The target is the YdaS antitoxin of the YdaST toxin-antitoxin system, from Gammaproteobacteria.

Target sequence: MKNNQRETIKKAIDVVGTQNDLAKAIGVSQQMISKLLNNPEFPISSKTAVAIEQATNGKVTRKDLRPDERLKND

Starting nanobody, numbered sequentially along the chain: QVQLQESGGGLVQPGGSLRLSCAASGTDFKLGFAGWYRQAPGKERELVASINSIGFLIYAESVEGRFTISRDNVKNTLYLQMNSLKPEDTAMYYCRDLDTGSWGQGTQVTVSS

Folding the sequences together gives this model.
């Protein structure tokens, strides 16, 4: 999908503070955040997507992070 | 304009407890998505704990089990209960409204004998 994974992850970072803050909030390494930011084709797991949604108070949603999920489950 | 004012900091012995408060002024405002951050001298500011609008809680691993974030919607006040304090908890603690990005001015916590 030609999407804005980079921009979506940037938004999540901006909401929480820094890349390190987001990493701590969702229980992953800062390297994982950098990977998601720089590799838009790298899949975001359901667990990670839910964690980001909760950590950002829904400002970034599961559907924002996994847009193909709606196609898969419909 | 909304202002955030932290209080409750101070000097405490290791193993002691403090309760931080963050009062929001500007009465149209609610702390629906808010958190506590801290910055020790020479270190980056870091997230300590946050609470989202439905009550989901996040804690830094270093404070989990010792600190408790809570919110009083009637008083429009955010709290951080800090138990079993350690010297490494020494820092300036900041309240943040995560909906607007606004910061408080900070309250100093010093854990020392």
């Amino acid at each position: 999908m030609k999407n804005n994974q980079r921009e979506t992850i940037k938004k999540a970072i901006d909401v929480v503070g820094t890349q390190n803050d987001l990493a701590k909030a969702i229980g992953v390494s800062q390297q994982m955040i950098s990977k998601l930011l720089n590799n838009p084709e790298f899949p975001i797991s359901s667990k990670t997507a839910v964690a980001i949604e909760q950590a950002t108070n829904g400002k970034v949603t599961r559907k924002d992070l996994r847009p193909d999920e709606r196609l898969k489950n419909d | 304009q909304v202002q955030l004012q932290e209080s409750g900091g101070g000097l405490v012995q290791p193993g002691g407890s403090l309760r931080l408060s963050c009062a929001a002024s500007g009465t149209d405002f609610k702390l629906g998505f808010a958190g506590w951050y801290r910055q020790a001298p020479g270190k980056e500011r870091e997230l300590v704990a946050s609470i989202n609008s439905i009550g989901f809680l996040i804690y830094a691993e270093s404070v989990e089990g010792r600190f408790t974030i809570s919110r009083d919607n009637v008083k429009n006040t955010l709290y951080l209960q800090m138990n079993s304090l350690k010297p490494e908890d020494t820092a300036m603690y900041y309240c943040r409204d995560l909906d607007t990005g606004s910061w408080g001015q900070g309250t100093q916590v010093t854990v020392s004998s």

Every structure and outcome here is a computed prediction, not a laboratory measurement.

The starting design is the current lead, and its Ile58, in CDR2, rests against the target's Ala25 and Ala55. What does Ile58 to Trp do?

Prediction: The swap is expected to hurt. The nanobody has no reliable placement on the target, so new contacts cannot be read. In this design, the large indole ring may be hard to accommodate.

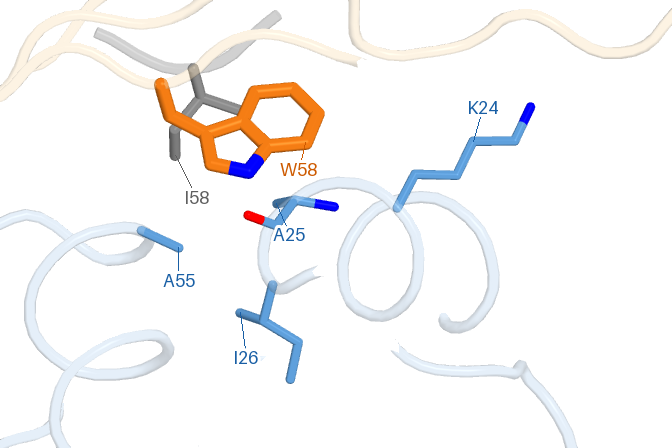
Ile58 to Trp near the target's Lys24, Ala25 and Ala55, with the old side chain gray, the new one orange and target residues blue. Dashes in these pictures mark polar contacts in a single prediction; some don't hold up in repeat predictions, and the text doesn't count them.

Phe33 in CDR1 lies against the target's Val15, Thr56, Asn57 and Lys59, while Asp99 in CDR3 forms a salt bridge with that lysine. How does Phe33 to Leu fare together with Asp99 to Thr?

Prediction: The pair comes out behind, with an uncertain binding position. Losing either the aromatic ring or the negative charge could be responsible.

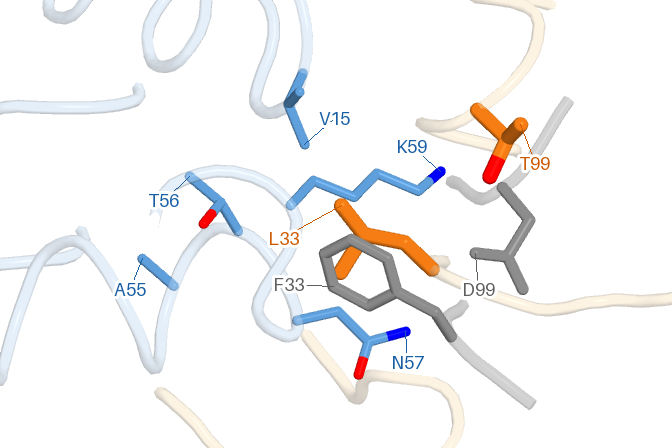
Phe33 to Leu and Asp99 to Thr beside the target's Val15, Thr56, Asn57 and Lys59.

Arg96 in CDR3 only grazes the target from Asp14 to Gly17. What follows from Arg96 to Gln?

Prediction: This variant is predicted to bind worse and finds no settled position. Arginine's reach or positive charge may matter more than its light contact suggests.

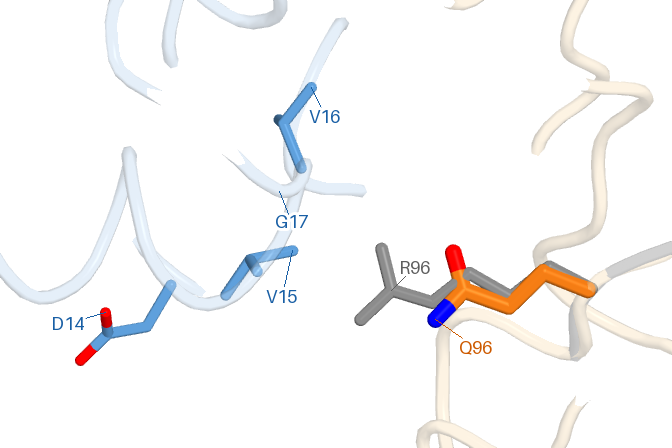
Arg96 to Gln, overlaid on the earlier pose, near the target's Asp14 to Gly17.

Ser53 in CDR2 hydrogen-bonds to the target's Asn57 through both backbone and side chain. What if Ser53 to His joins Phe33 to Trp and Arg96 to Phe, at the two positions flanking the target's Val15?

Prediction: The combination is expected to hurt, and its docking is unclear. Three new rings could crowd the interface or disrupt hydrogen bonds, but none can be blamed individually.

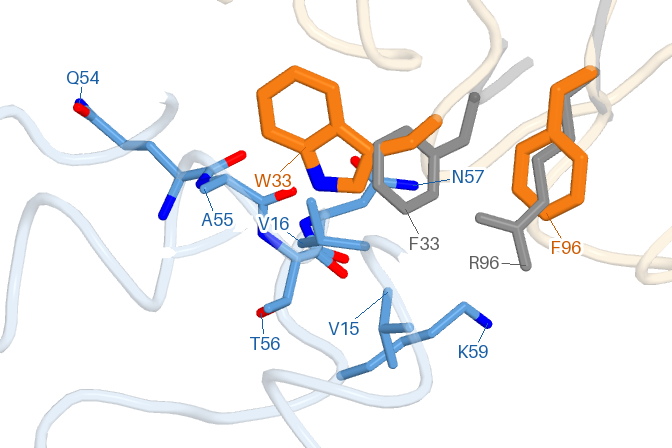
Phe33 to Trp and Arg96 to Phe, overlaid on the earlier pose, near the target's Val15, Val16 and Asn57.

What does Ser53 to Ile do alone, at the contact with the target's Asn57?

Prediction: It is predicted to be harmful, leaving no dependable arrangement of the chains. Isoleucine is bulkier and lacks the hydroxyl, so it probably forfeits the side-chain hydrogen bond.

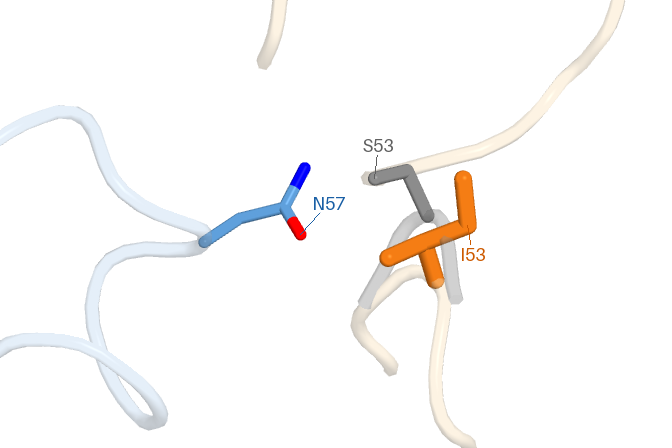
Ser53 to Ile next to the target's Asn57.

This step combines Phe33 to Tyr, Ser53 to Lys and Arg96 to Trp. How does the nanobody respond to these replacements for residues touching the target's Val15 and Asn57?

Prediction: It comes out behind, and its orientation is unresolved. The swaps add bulk and move a positive charge, and their effects cannot be separated.

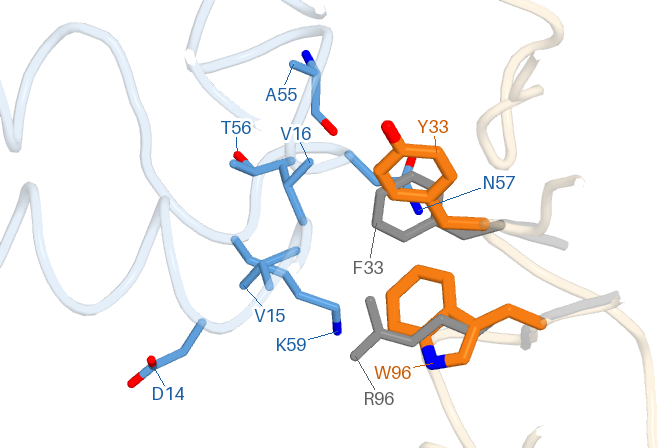
Phe33 to Tyr and Arg96 to Trp, overlaid on the earlier pose, near the target's Asp14, Val15 and Asn57.

Arg96 to Ala trims the side chain that brushes the target's Asp14 to Gly17 down to a methyl group. What is the effect?

Prediction: Binding is predicted to be worse, with no trustworthy complex. Since both alanine and glutamine fall short, arginine probably offers something specific, such as hydrogen-bond donors on a long, charged arm.

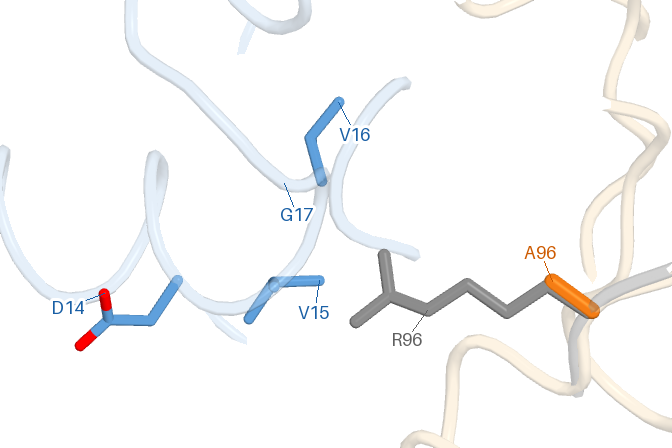
Arg96 to Ala, overlaid on the earlier pose, facing the target's Asp14 to Gly17.

What happens with Phe33 to Leu alone, against the target's Val15, Thr56, Asn57 and Lys59?

Prediction: The swap is expected to hurt even with the nanobody's Asp99 intact. No clear binding mode emerges. Leucine is hydrophobic too, but may not cover this patch as a flat ring does.

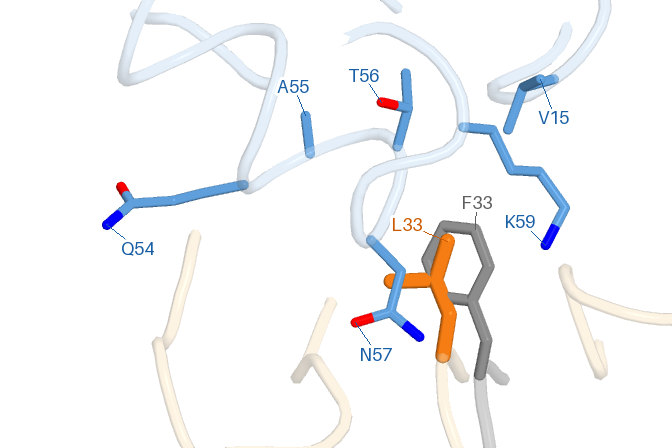
Phe33 to Leu near the target's Val15, Thr56, Asn57 and Lys59.

In CDR2, Asn52 hydrogen-bonds to the backbone of the target's Gln54 and touches Asn57, while the nanobody's Phe56 leans on that same glutamine. How do Asn52 to Tyr and Phe56 to Met fare?

Prediction: Together they are predicted to be harmful, and the placement becomes doubtful. Tyrosine may be too long to reproduce the short amide's bond, though methionine could also contribute.

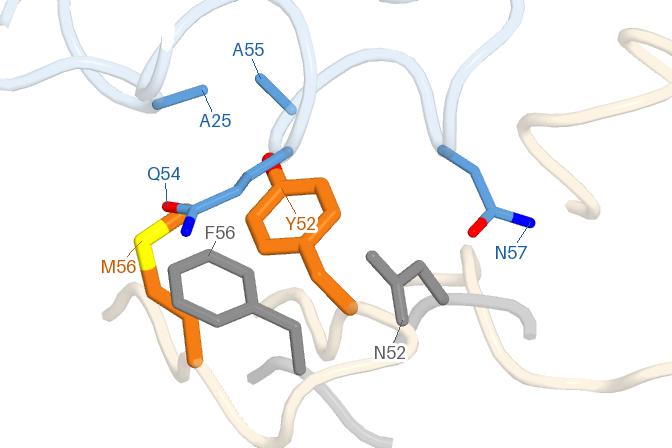
Asn52 to Tyr and Phe56 to Met near the target's Gln54, Ala55 and Asn57.

Phe33 to Tyr adds just a hydroxyl to the ring lying on the target's Val15, Thr56, Asn57 and Lys59. What does that change?

Prediction: The variant comes out behind, without a stable predicted position. The site may lack room or a partner for the hydroxyl, so an aromatic ring alone seems insufficient.

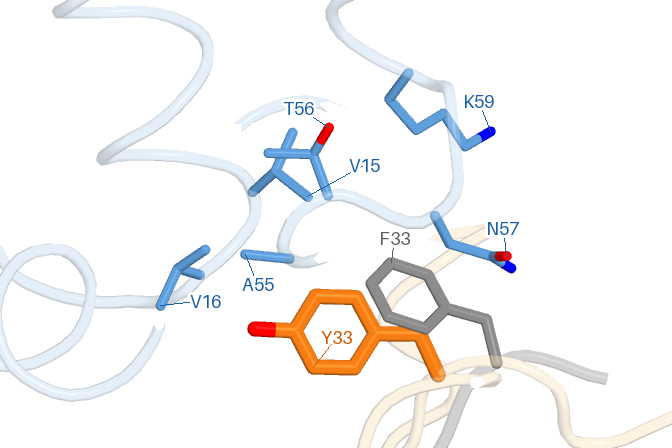
Phe33 to Tyr beside the target's Val15, Thr56, Asn57 and Lys59.

The nanobody's Phe33, Phe56 and Ile58 cover target residues including Val15, Gln54 and Ala25, respectively. What comes of Phe33 to Leu, Phe56 to Ile and Ile58 to Leu?

Prediction: The trio is predicted to bind worse, and its contacts cannot be assigned. Leu33 already hurts alone, so little can be learned about the other swaps.

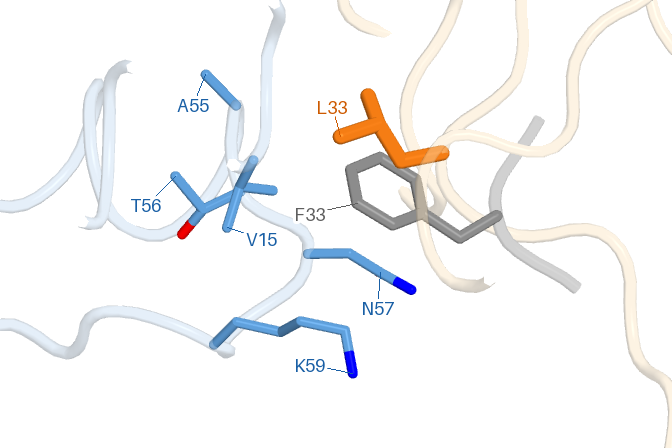
Phe33 to Leu near the target's Val15, Ala55, Thr56 and Asn57.

Leu98 in CDR3 makes faint contact with the target's Val15 and Lys59. What about Leu98 to Met?

Prediction: This swap is expected to help, and the variant becomes the current lead. Methionine keeps both light contacts and also brushes the target's Val16. Its flexible, unbranched chain may reach the hydrophobic valines more easily.

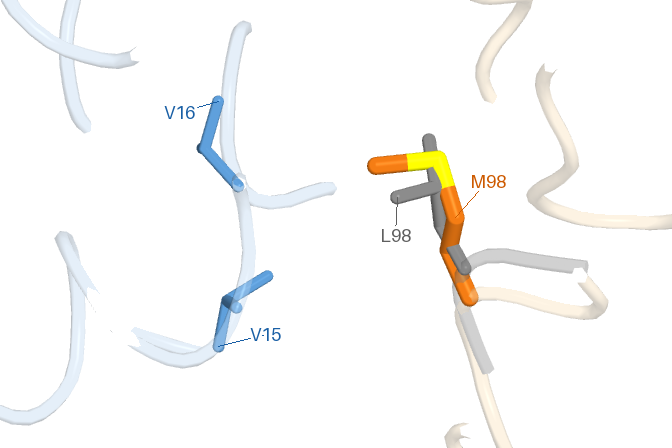
Leu98 to Met beside the target's Val15 and Val16.

Neither Asp28 nor Gly32, in CDR1, touches the target consistently. What do Asp28 to Thr and Gly32 to Lys do?

Prediction: The pair comes out ahead and is carried into the current lead. Neither new residue makes steady contact, so contacts do not explain the gain. A change in loop shape or overall charge is possible.

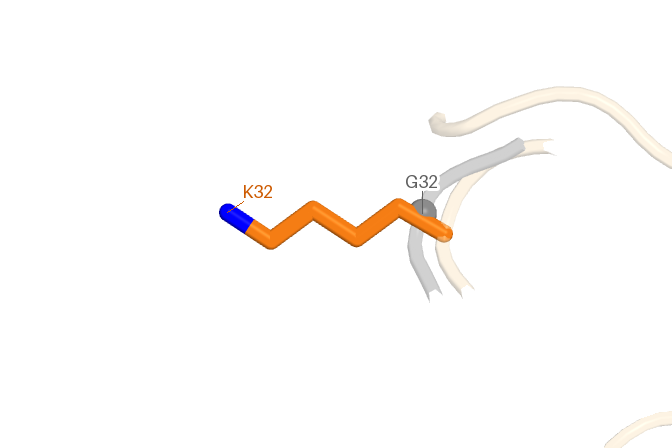
Gly32 to Lys, with no target residue close enough to be drawn.

The current lead now carries Thr28, Lys32 and Met98, and its Ile58 still touches the target's Ala25 and Ala55. How does Ile58 to Trp fare here?

Prediction: It is predicted to be harmless but brings no clear gain, so it is not kept. Trp58 lies on the target's Lys24 and Ala25. The nanobody's Glu44 gains contact with Thr18, while its Asn52 loses the bond to the target's Gln54 backbone. These changes may cancel, and the contrast with the first step suggests that the surrounding sequence matters.

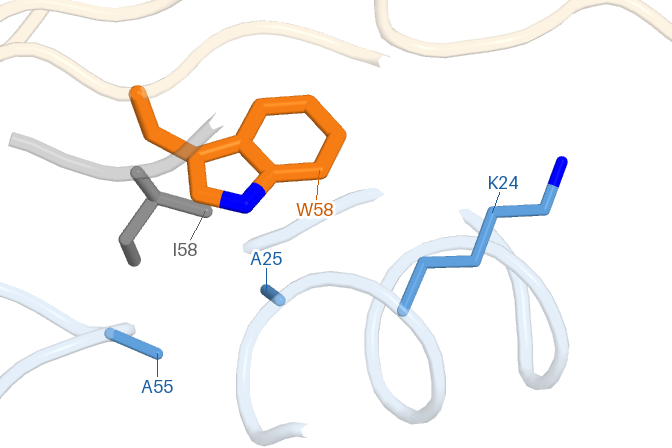
Ile58 to Trp near the target's Lys24, Ala25 and Ala55.

The nanobody's Phe33 and Ser53 both meet the target's Asn57, and its Asp99 pairs with Lys59. What results from Phe33 to Tyr, Ser53 to Thr and Asp99 to Leu?

Prediction: This design is predicted to bind far worse, with no convincing fit. Tyr33 hurts by itself in the starting design, and removing the salt bridge plausibly adds to the damage. Threonine's share is unknown.

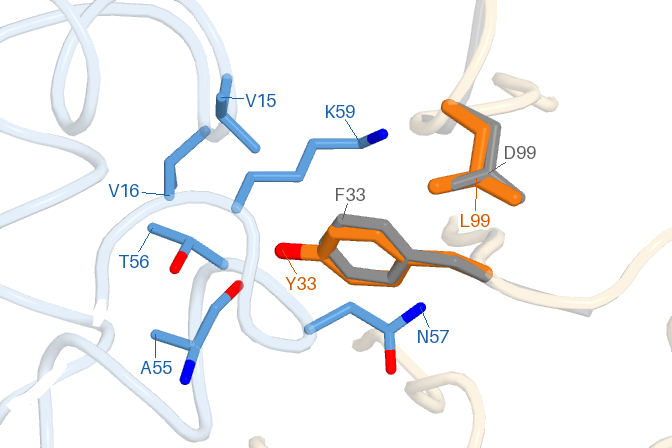
Phe33 to Tyr and Asp99 to Leu, overlaid on the earlier pose, near the target's Val15, Asn57 and Lys59.

The nanobody's Phe33 covers the patch around the target's Val15, and its Phe56 contacts Gln54. How do Phe33 to Met and Phe56 to Tyr compare with the current lead?

Prediction: They come out far behind, and the chains have no well-defined arrangement. Methionine may be a poor substitute for the rigid ring, although neither swap is tested alone.

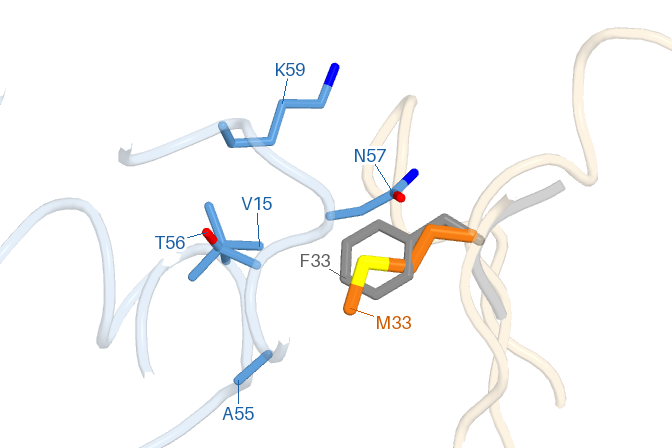
Phe33 to Met near the target's Val15, Thr56, Asn57 and Lys59.

In CDR2, Ile54 has no steady partner, Phe56 touches the target's Gln54, and Ile58 meets Ala25 and Ala55. What happens with Ile54 to Asn, Phe56 to Arg and Ile58 to Trp?

Prediction: The set is expected to help greatly and gives the new current lead. The nanobody's Asn54 has no steady contact, Arg56 lies against the target's Gln54, and Trp58 covers Lys24 and Ala25. Its Glu44 gains the target's Thr18, while Phe33 loses Lys59. Since Trp58 alone is neutral, one or both other swaps probably matter, perhaps because polar side chains suit these positions and the neighbouring glutamine.

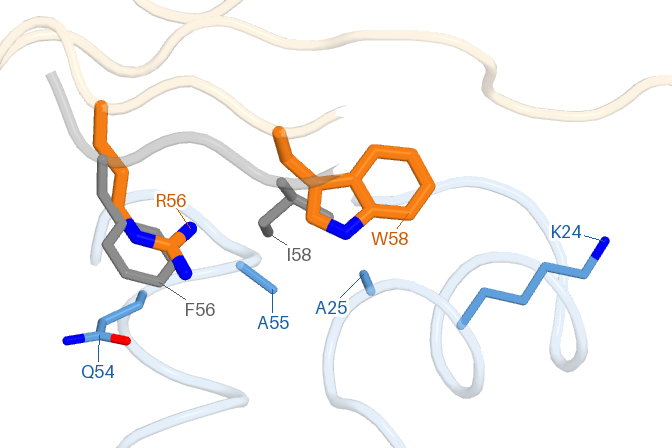
Ile58 to Trp and Phe56 to Arg beside the target's Lys24, Ala25 and Gln54.

Phe33 now rests on the target's Val15, Thr56 and Asn57, and the nanobody's Asn52 bonds to the target's Gln54 backbone. What do Phe33 to Asp and Asn52 to Thr do?

Prediction: They are predicted to be very harmful and are dropped. The binding position is again ambiguous. Aspartate would put a charge against a partly hydrophobic patch, and threonine may miss the backbone bond.

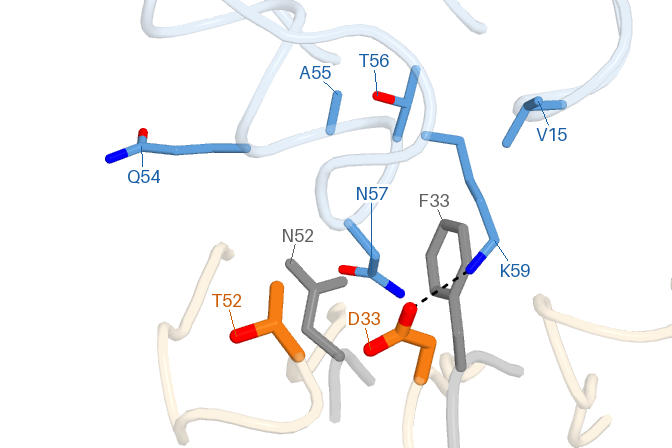
Phe33 to Asp and Asn52 to Thr near the target's Val15, Gln54, Thr56 and Asn57.

The best design overall carries Asp28 to Thr, Gly32 to Lys, Ile54 to Asn, Phe56 to Arg, Ile58 to Trp and Leu98 to Met. It is predicted to bind far better than the start, with a confidently modelled interface.

Final sequence: QVQLQESGGGLVQPGGSLRLSCAASGTTFKLKFAGWYRQAPGKERELVASINSNGRLWYAESVEGRFTISRDNVKNTLYLQMNSLKPEDTAMYYCRDMDTGSWGQGTQVTVSS

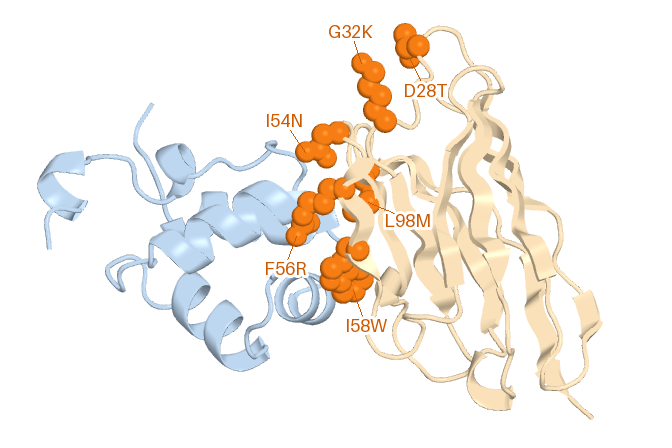
The whole final complex, with the target pale blue, the nanobody pale orange and side chains that differ from the start as orange spheres.

For this target, the predictions favor a nanobody with phenylalanine at 33 on the target's Val15, Thr56 and Asn57, and small polar residues in CDR2: Asn52 for the target's Gln54 backbone and Ser53 for its Asn57. In CDR3 they favor Arg96, which in the final model hydrogen-bonds to the backbone of the target's Asp14 and Val15, with flexible Met98 on Val16 and acidic Asp99 opposite Lys59. The nanobody's framework contributes too, with Tyr37 bonding to the target's Val16 backbone, Glu44 touching Thr18, Glu46 pairing with Lys24 and Leu47 holding Asp21.

The nanobody's Asn54, Arg56 and Trp58 are favored as a group, as are Thr28 and Lys32. The predictions argue against replacing its Phe33 even conservatively, putting a bulky hydrophobic residue at 53 or shortening Arg96. Its Asn52 and Asp99 also look worth keeping, though they are only ever changed alongside other residues.